# Antibody replacements at the surface of Erv1

The target is the ERV/ALR sulfhydryl oxidase domain of Erv1, a mitochondrial FAD-linked enzyme from Schizosaccharomyces pombe. The site is a loop and its neighbouring helices, and the binder is an antibody Fv.

Target sequence: RLPDVAELGRSTWTFLHAMAANFPKNPTPTQQNDMSSFLYNFSKFYPCWSCAEDLRIWMAKYGNSPRVDSRESLCEWICEAHNDVNERLGKPLFNCQVWSKKA

Starting binder: VH: QVQLVQSGAEVKKPGSSVKVSCKASGGINDSYAISWVRQAPGQGLEYLGYIVPLLDKANYNEKFKGRVTITADKSTSTAYMELSSLRSEDTAVYYCARGRTSPPKGSYYMGVWGQGTMVTVSS VL: DVVMTQSPLSLPVTLGQPASISCRSSQSVVDDNGYTRLNWFQQRPGQSPRRLIYKVSDRDSGVPDRFSGSGSGTDFTLKISRVEAEDVGVYYCMQVSDYSVTFGQGTKLEIK

The predicted pose of the binder on its target:
């Protein structure tokens, strides 16, 4: 049986934060392009249509496209994307500067 | 480090269009916005718009909406700015700019600039 | 639209003396994550602009520590602790909002 929206969201953020924490510290150009393409395609196919559209709208704002030049940058970006979603849901926000360093 | 190399100077007649290219070399990251800024002789910097190549999404300064078109070709790492219906007041140096590839956090706004492209509009 | 107002527009300075350039925004330039997206640029005569400061106070790579940025809310300042001859040029503040970028008018720094 498919998970409900809340369960899917929790599992998705667990995955995205874990993925970022395991990203190379000094990624190659190929690794950078692959990760940015993955995150864009993820934003197109996430199975909550309104959530996915909201993420793409946020990503189009100046400076909000995926930051894939390092592990630290990607961890921070995932935190910022998560905060955008949490703000829309009325949830508490992370301090992304502290959050990215723990990764 | 990324370098931004722009196409050469252009002399245009009023009412025509110009298309300026900006090729990113070095570290290629389609996630970075490529911005366009112009500077008329003796004047300040004026923002035109940006494109994020990854998203194929452009945003424009409202002053230029309808006359400016910004596009990108990911396969050549090149962005383009086309300005139509040229007037003499469009005579300016046109710059592209992008964030740096390996900088501290928050440095993705116009940290690297192209050399500029002079566009002269004269009858 | 966010309007960025610089003062002074012309700043003659004696070599070795401090310089201070003010920039005021018409509205807050703080993003959803609490970052203030305020930048400073230097344009030497005949050159492309060069970023000096991002995030109000963070120096870009290779920028001497005699340059410092400060401010909050809508009021921001670029300071040069000891002006050198190579500092001649025009200085711009810039804000970045979600879809919009606005430059100040520029401040021309000259050695008197």
């Amino acid at each position: 049986r498919l998970p409900d929206v809340a369960e899917l969201g929790r599992s998705t953020w667990t995955f995205l934060h874990a993925m970022a924490a395991n990203f190379p510290k000094n990624p190659t150009p190929t690794q950078q392009n692959d990760m940015s393409s993955f995150l864009y395609n993820f934003s197109k196919f996430y199975p909550c249509w309104s959530c996915a559209e909201d993420l793409r709208i946020w990503m189009a704002k100046y400076g909000n496209s995926p930051r894939v030049d390092s592990r630290e940058s990607l961890c921070e970006w995932i935190c910022e994307a998560h905060n955008d979603v949490n703000e829309r849901l009325g949830k508490p926000l992370f301090n992304c500067q502290v959050w990215s360093k723990k990764a | 480090q990324v370098q931004l190399v722009q196409s050469g100077a252009e002399v245009k007649k009023p009412g025509s269009s110009v298309k300026v290219s900006c090729k990113a070399s070095g570290g290629i990251n389609d996630s970075y916005a490529i911005s366009w800024v112009r500077q008329a002789p003796g004047q300040g910097l004026e923002y035109l718009g940006y494109i994020v190549p990854l998203l194929d999404k452009a945003n424009y300064n409202e002053k230029f909406k309808g006359r400016v078109t910004i596009t990108a070709d990911k396969s050549t790492s090149t962005a383009y700015m086309e300005l139509s219906s040229l007037r003499s007041e469009d005579t300016a140096v046109y710059y592209c700019a992008r964030g740096r590839t390996s900088p501290p956090k928050g440095s993705y706004y116009m940290g690297v600039w192209g050399q500029g492209t002079m566009v002269t509009v004269s009858s | 639209d966010v309007v960025m107002t610089q003062s002074p527009l012309s700043l003659p300075v004696t070599l070795g003396q401090p310089a201070s350039i003010s920039c005021r925004s018409s509205q807050s330039v703080v993003d959803d994550n609490g970052y203030t997206r305020l930048n400073w640029f230097q344009q030497r005569p005949g050159q492309s602009p060069r970023r000096l400061i991002y995030k109000v106070s963070d120096r870009d790579s290779g920028v001497p520590d005699r340059f410092s940025g400060s401010g909050s809310g809508t009021d921001f300042t670029l300071k040069i602790s000891r002006v050198e001859a190579e500092d001649v040029g025009v200085y711009y503040c810039m804000q970045v909002s979600d879809y919009s970028v606005t430059f100040g008018q520029g401040t021309k720094l000259e050695i008197k």

All structures and binding effects here are computed; none is measured. Numbering runs sequentially along each chain shown. Each variant is compared with the parent, the best design so far.

## Variant 1

Are heavy-chain K105→R and Y109→F, with light-chain D32→S, favourable or unfavourable for binding?

Result: Neither; the prediction is neutral, and the parent stays.

Heavy-chain R105 adds salt bridges to target E76 and E80 but lies near positive target R67, while F109 preserves the tyrosine's packing. Light-chain S32 removes a negative charge beside target E87, but light-chain Y35 loses its hydrogen bond to target E76. Gains and costs may cancel.

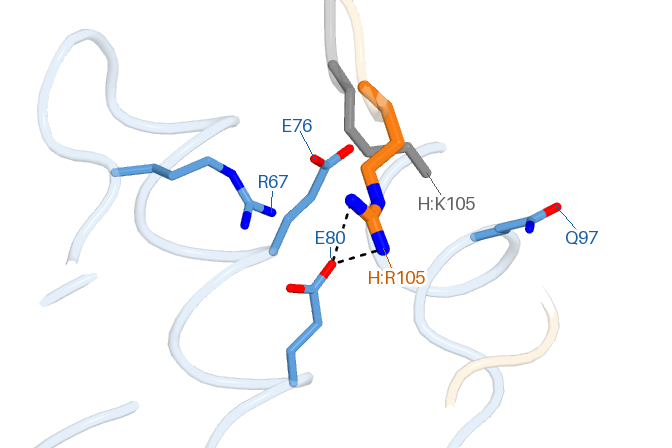
Heavy-chain K105→R, with the old side chain gray, the new one orange, and target R67, E76 and E80 blue. Only one of the repeated predictions is pictured each time, with dashes for its possible hydrogen bonds; the discussion ignores those that don't recur across predictions.

## Variant 2

Could heavy-chain D30→I, S102→G and Y108→R cost the binder some grip?

Result: No, the predicted grip tightens. This becomes the parent.

In CDR-H1, D30 only grazes target N33, whereas I30 rests against target N33 and S36 and hydrogen-bonds to N33 through its backbone. In CDR-H3, R108 keeps the contact with target R67 despite their like charges, bonds to the target G63 backbone and forms a salt bridge with target E80. Heavy-chain G102, like serine, hardly meets the target. No replacement can be credited alone.

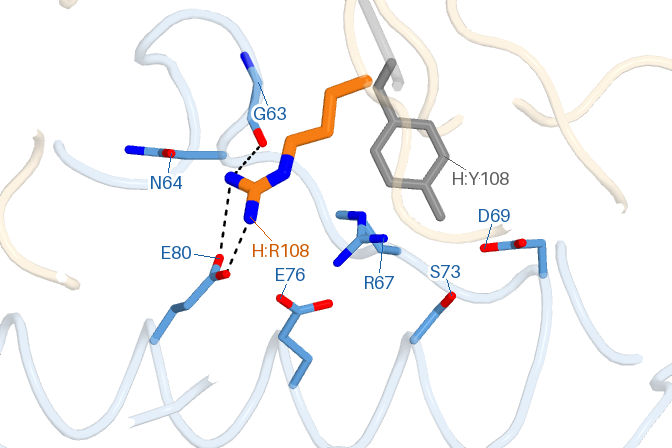
Heavy-chain Y108→R with target G63, R67 and E80.

## Variant 3

Do heavy-chain I30→N, K105→R and R108→Y leave binding intact?

Result: Yes, predicted binding is essentially untouched. The parent stays.

Heavy-chain N30 gives up the isoleucine's packing. The salt bridge to target E80 passes from heavy-chain position 108 to R105, while Y108 hydrogen-bonds to target D69, possibly compensating.

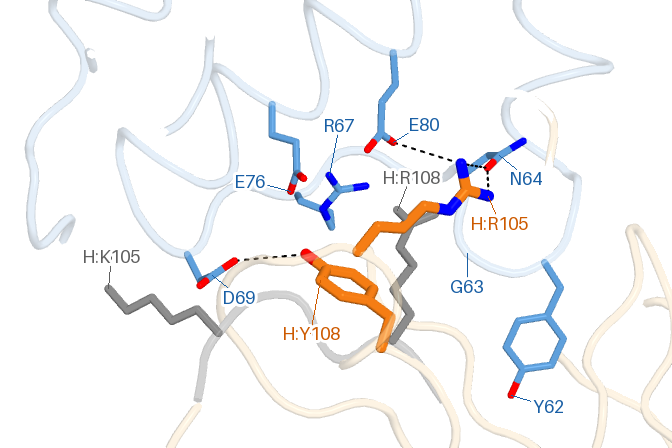
Heavy-chain K105→R and R108→Y near target R67, D69 and E80, with the old binder laid onto the new pose.

## Variant 4

If we introduce heavy-chain I28→H, should the binder improve?

Result: No, expect no meaningful change. The parent stays.

Both side chains at this CDR-H1 position merely brush target N33, which may explain why their different polarity matters little.

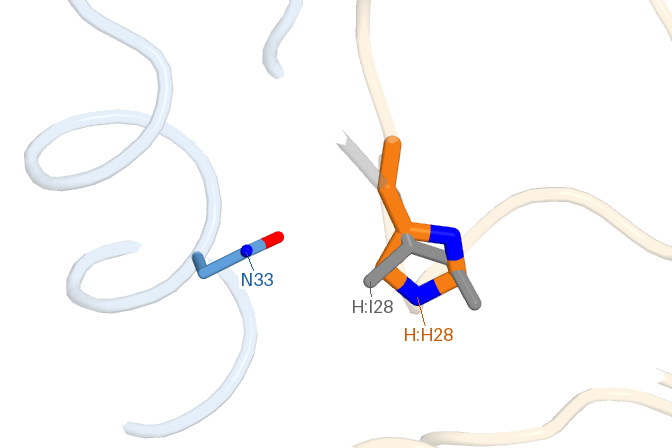
Heavy-chain I28→H beside target N33.

## Variant 5

Are heavy-chain I30→N and R108→Y, with light-chain N33→S, favourable or unfavourable?

Result: Neither; they look neutral in the model and are not kept.

The heavy chain loses I30's packing and R108's salt bridge, and light-chain S33 lacks the hydrogen bond to target N83. New hydrogen bonds from heavy-chain Y108 to target D69 and S73 may offset these losses.

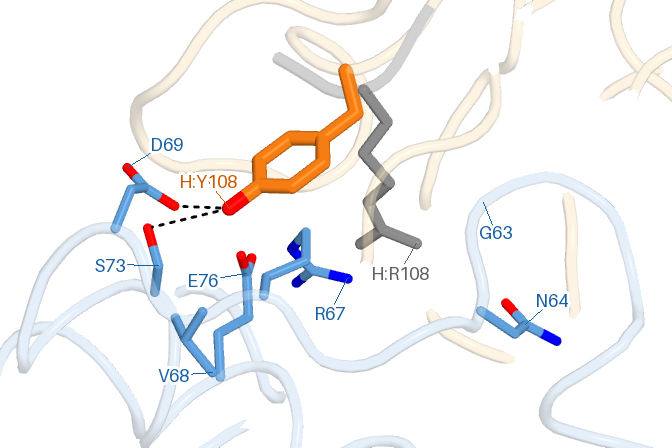
Heavy-chain R108→Y with target R67, D69 and S73.

## Variant 6

Could heavy-chain T101→G, with light-chain D32→R and Y99→W, loosen the binder's hold?

Result: No, the modelled hold tightens. All three carry forward.

In CDR-L1, D32 faces acidic target D84 and E87; arginine turns that likely repulsion into salt bridges. In CDR-L3, the larger W99 ring covers target A60 as well as K61. Heavy-chain G101 gives up packing against target D69. Charge matching and broader coverage are both plausible contributors.

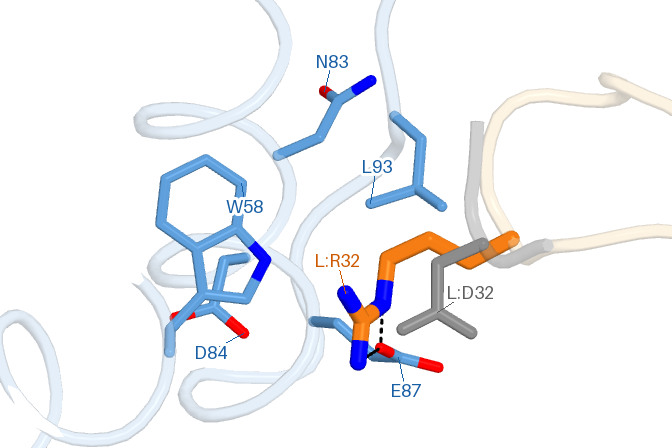
Light-chain D32→R with target D84 and E87.

## Variant 7

Do heavy-chain S31→N, L54→V and G102→H leave binding intact?

Result: No, they severely impair predicted binding. The parent stays.

Heavy-chain N31 loses the serine's hydrogen bonds to target S36 and the P66 backbone. In CDR-H2, L54 spans target S36, Y40 and P66, but the shorter valine reaches only Y40. Heavy-chain H102 lacks the glycine's backbone bond to target D69. Any of these losses could matter.

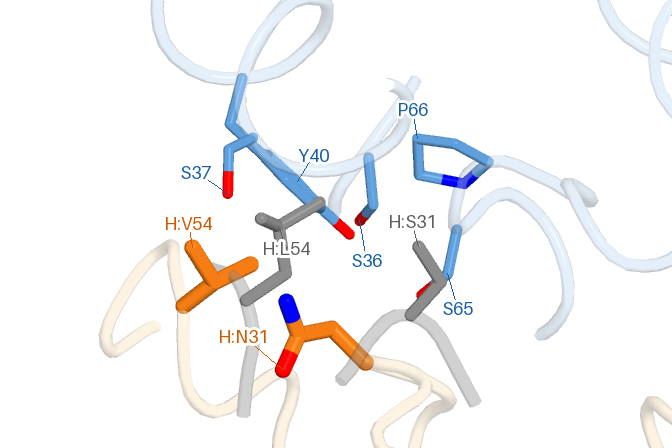
Heavy-chain S31→N and L54→V with target S36, Y40 and P66.

## Variant 8

With heavy-chain Y32→L and Y109→F, plus light-chain V30→T, should we expect improvement?

Result: No, expect much the same binding. The parent stays.

Heavy-chain L32 drops a hydrogen bond to target D69, while F109 still lies against target Y62 and G63, suggesting that neither tyrosine hydroxyl is essential. Light-chain position 30 makes no lasting contact either way.

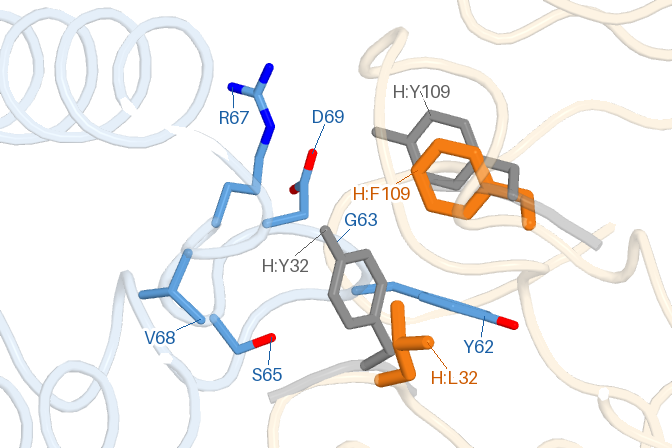
Heavy-chain Y109→F and Y32→L with target Y62, G63 and D69.

## Variant 9

Are heavy-chain Y32→L and G102→S, with light-chain R32→S, favourable or unfavourable?

Result: Neither; the computed effect is neutral, and the parent stays.

Both heavy-chain positions lose hydrogen bonds to target D69. Light-chain S32 trades salt bridges for a hydrogen bond to target E87, so arginine appears dispensable here. A new salt bridge between heavy-chain K105 and target E72 may compensate.

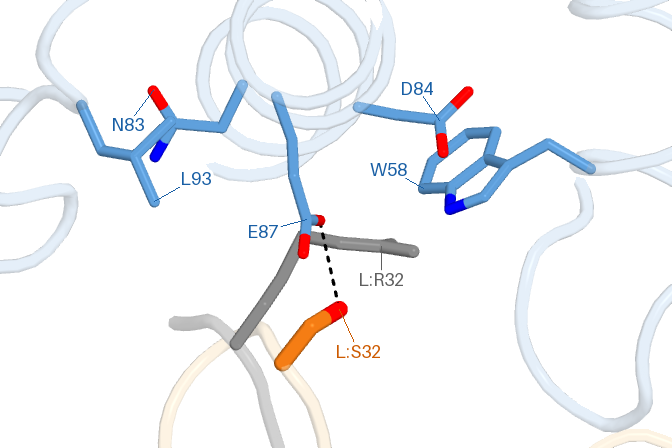
Light-chain R32→S with target D84 and E87.

## Variant 10

Could heavy-chain M110→V cost the binder some grip?

Result: No, the predicted grip stays as before, and so does the parent.

Methionine and valine both just skim target Y62, so shortening this CDR-H3 side chain probably sacrifices little packing.

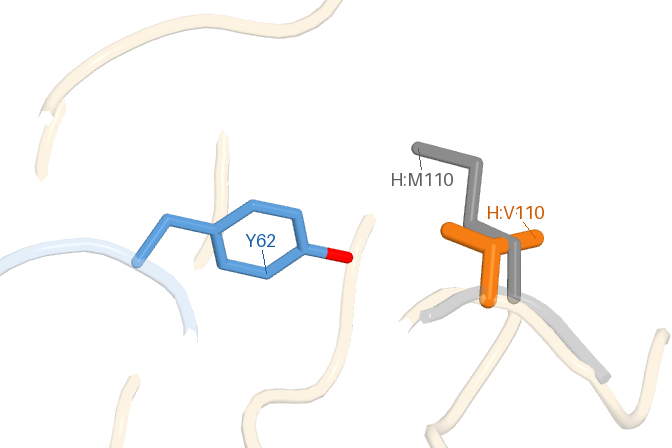
Heavy-chain M110→V beside target Y62.

## Variant 11

Do heavy-chain S31→N, K105→P and R108→Y leave binding intact?

Result: No, modelled binding is far worse. The parent stays.

Heavy-chain N31 again loses the hydrogen bond to target S36. Heavy-chain P105 and Y108 both abandon target E80, and light-chain D98 loses its backbone bond to target Y62. Because tyrosine at heavy-chain 108 is tolerated in variants 3 and 5, suspicion falls on the asparagine, the backbone-restricting proline, or losing both positive charges together.

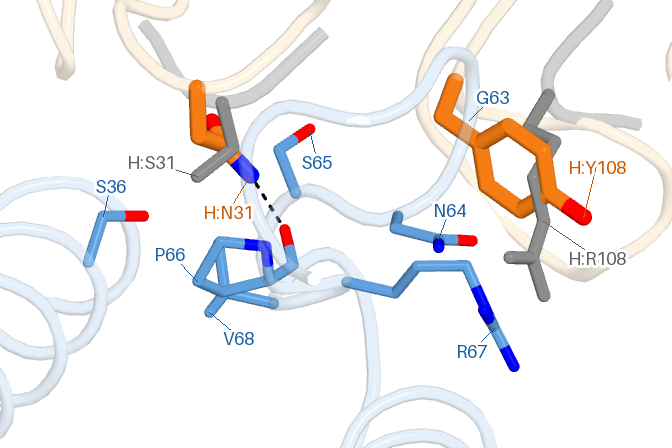
Heavy-chain S31→N and R108→Y with target S36, P66 and R67.

## Variant 12

If we introduce heavy-chain P104→S, should the binder improve?

Result: Yes, improvement is expected. This becomes the parent.

Proline makes no lasting contact, and serine only grazes target R67 and E76. Its heavy-chain neighbours change more: the G102 and P103 backbones gain hydrogen bonds to target S73 and R67 respectively, although R108 loses its bridge to target E80. Removing the proline ring may let CDR-H3 settle more comfortably.

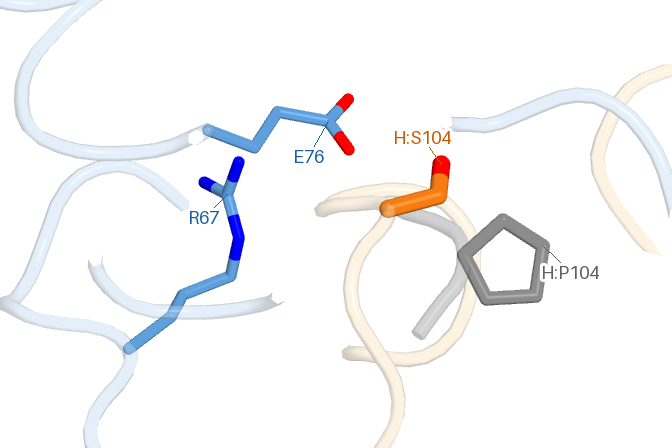
Heavy-chain P104→S with target R67 and E76.

## Variant 13

Are heavy-chain I30→N and K105→R, with light-chain W99→Y, favourable or unfavourable?

Result: Slightly unfavourable, by prediction. The parent stays.

Heavy-chain N30 loses packing and a backbone bond to target N33, and light-chain Y99 no longer reaches target A60. Heavy-chain R105 leaves target G63, N64 and R67 for E76 and E80. Its new salt bridge apparently falls short of covering the losses.

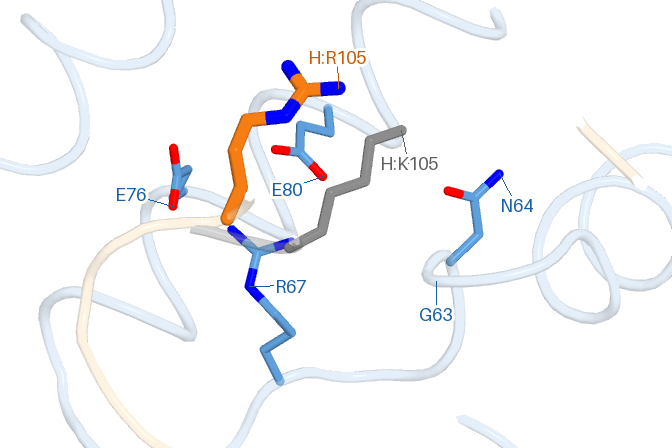
Heavy-chain K105→R with target N64, R67, E76 and E80.

## Variant 14

Could heavy-chain S35→F, L54→T and Y109→M cost the binder some grip?

Result: Yes, the predicted grip loosens greatly. The parent stays.

Heavy-chain F35 and M109 still touch target Y62 but no longer hydrogen-bond to it. Heavy-chain T54 loses the leucine's contacts with target S36 and P66. The pose shifts, perhaps because phenylalanine crowds a space that suits serine.

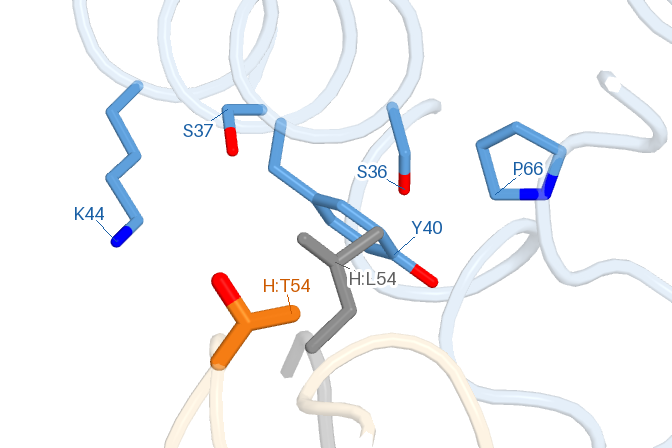
Heavy-chain L54→T with target S36, Y40, K44 and P66.

## Variant 15

Does heavy-chain Y50→M, with light-chain S57→W and D98→Q, leave binding intact?

Result: No, computed binding is badly impaired. The parent stays.

Heavy-chain M50 lacks the tyrosine's hydrogen bonds to the target backbone at A60 and Y62. Light-chain Q98 loses the salt bridge to target K61 and the backbone pairing with Y62. Light-chain position 57 stays off the interface, so weaker anchoring of the target loop is the likelier cause.

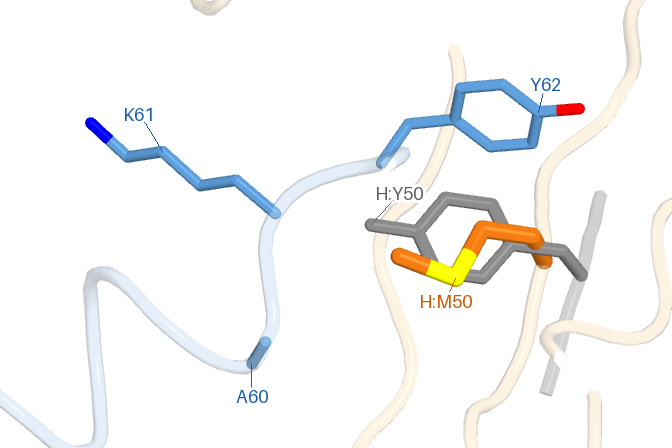
Heavy-chain Y50→M with target A60, K61 and Y62.

## What this target wants

The best design is variant 12, predicted to be far better than the start. It carries heavy-chain D30→I, T101→G, S102→G, P104→S and Y108→R, with light-chain D32→R and Y99→W.

Final binder: VH: QVQLVQSGAEVKKPGSSVKVSCKASGGINISYAISWVRQAPGQGLEYLGYIVPLLDKANYNEKFKGRVTITADKSTSTAYMELSSLRSEDTAVYYCARGRGGPSKGSRYMGVWGQGTMVTVSS VL: DVVMTQSPLSLPVTLGQPASISCRSSQSVVDRNGYTRLNWFQQRPGQSPRRLIYKVSDRDSGVPDRFSGSGSGTDFTLKISRVEAEDVGVYYCMQVSDWSVTFGQGTKLEIK

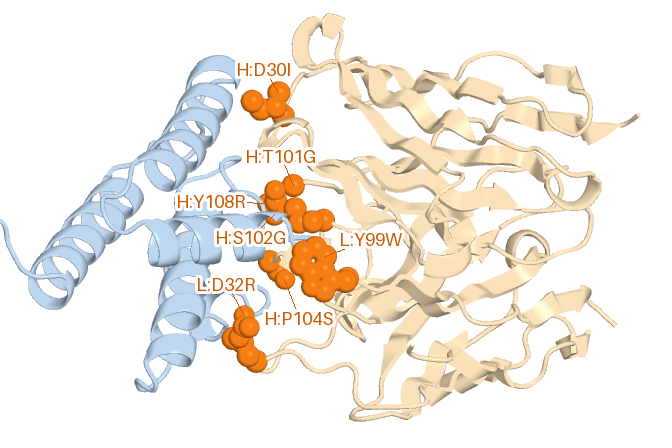
The final complex, with the target pale blue, the binder pale orange, and side chains that differ from the start as orange spheres.

The predictions favour enclosing target Y62 with packing and hydrogen bonds: small, polar S35, hydroxyl-bearing Y50 and an aromatic residue at 109 on the heavy chain. Alongside, acidic light-chain D98 and broad W99 engage target K61. Around target N33, S36 and Y40, they favour hydrophobic heavy-chain I30 and L54, with compact S31 for hydrogen bonding.

Near target D84 and E87, they favour a positive residue at light-chain 32 and tolerate serine. In CDR-H3, they prefer serine to proline at 104, the only gain traced to a single replacement.

The other preferences are inferred from grouped replacements, as are the changes to avoid: enlarging heavy-chain 31 or 35, shortening heavy-chain 54, putting proline at heavy-chain 105, and removing the polar bonds to target K61 and Y62.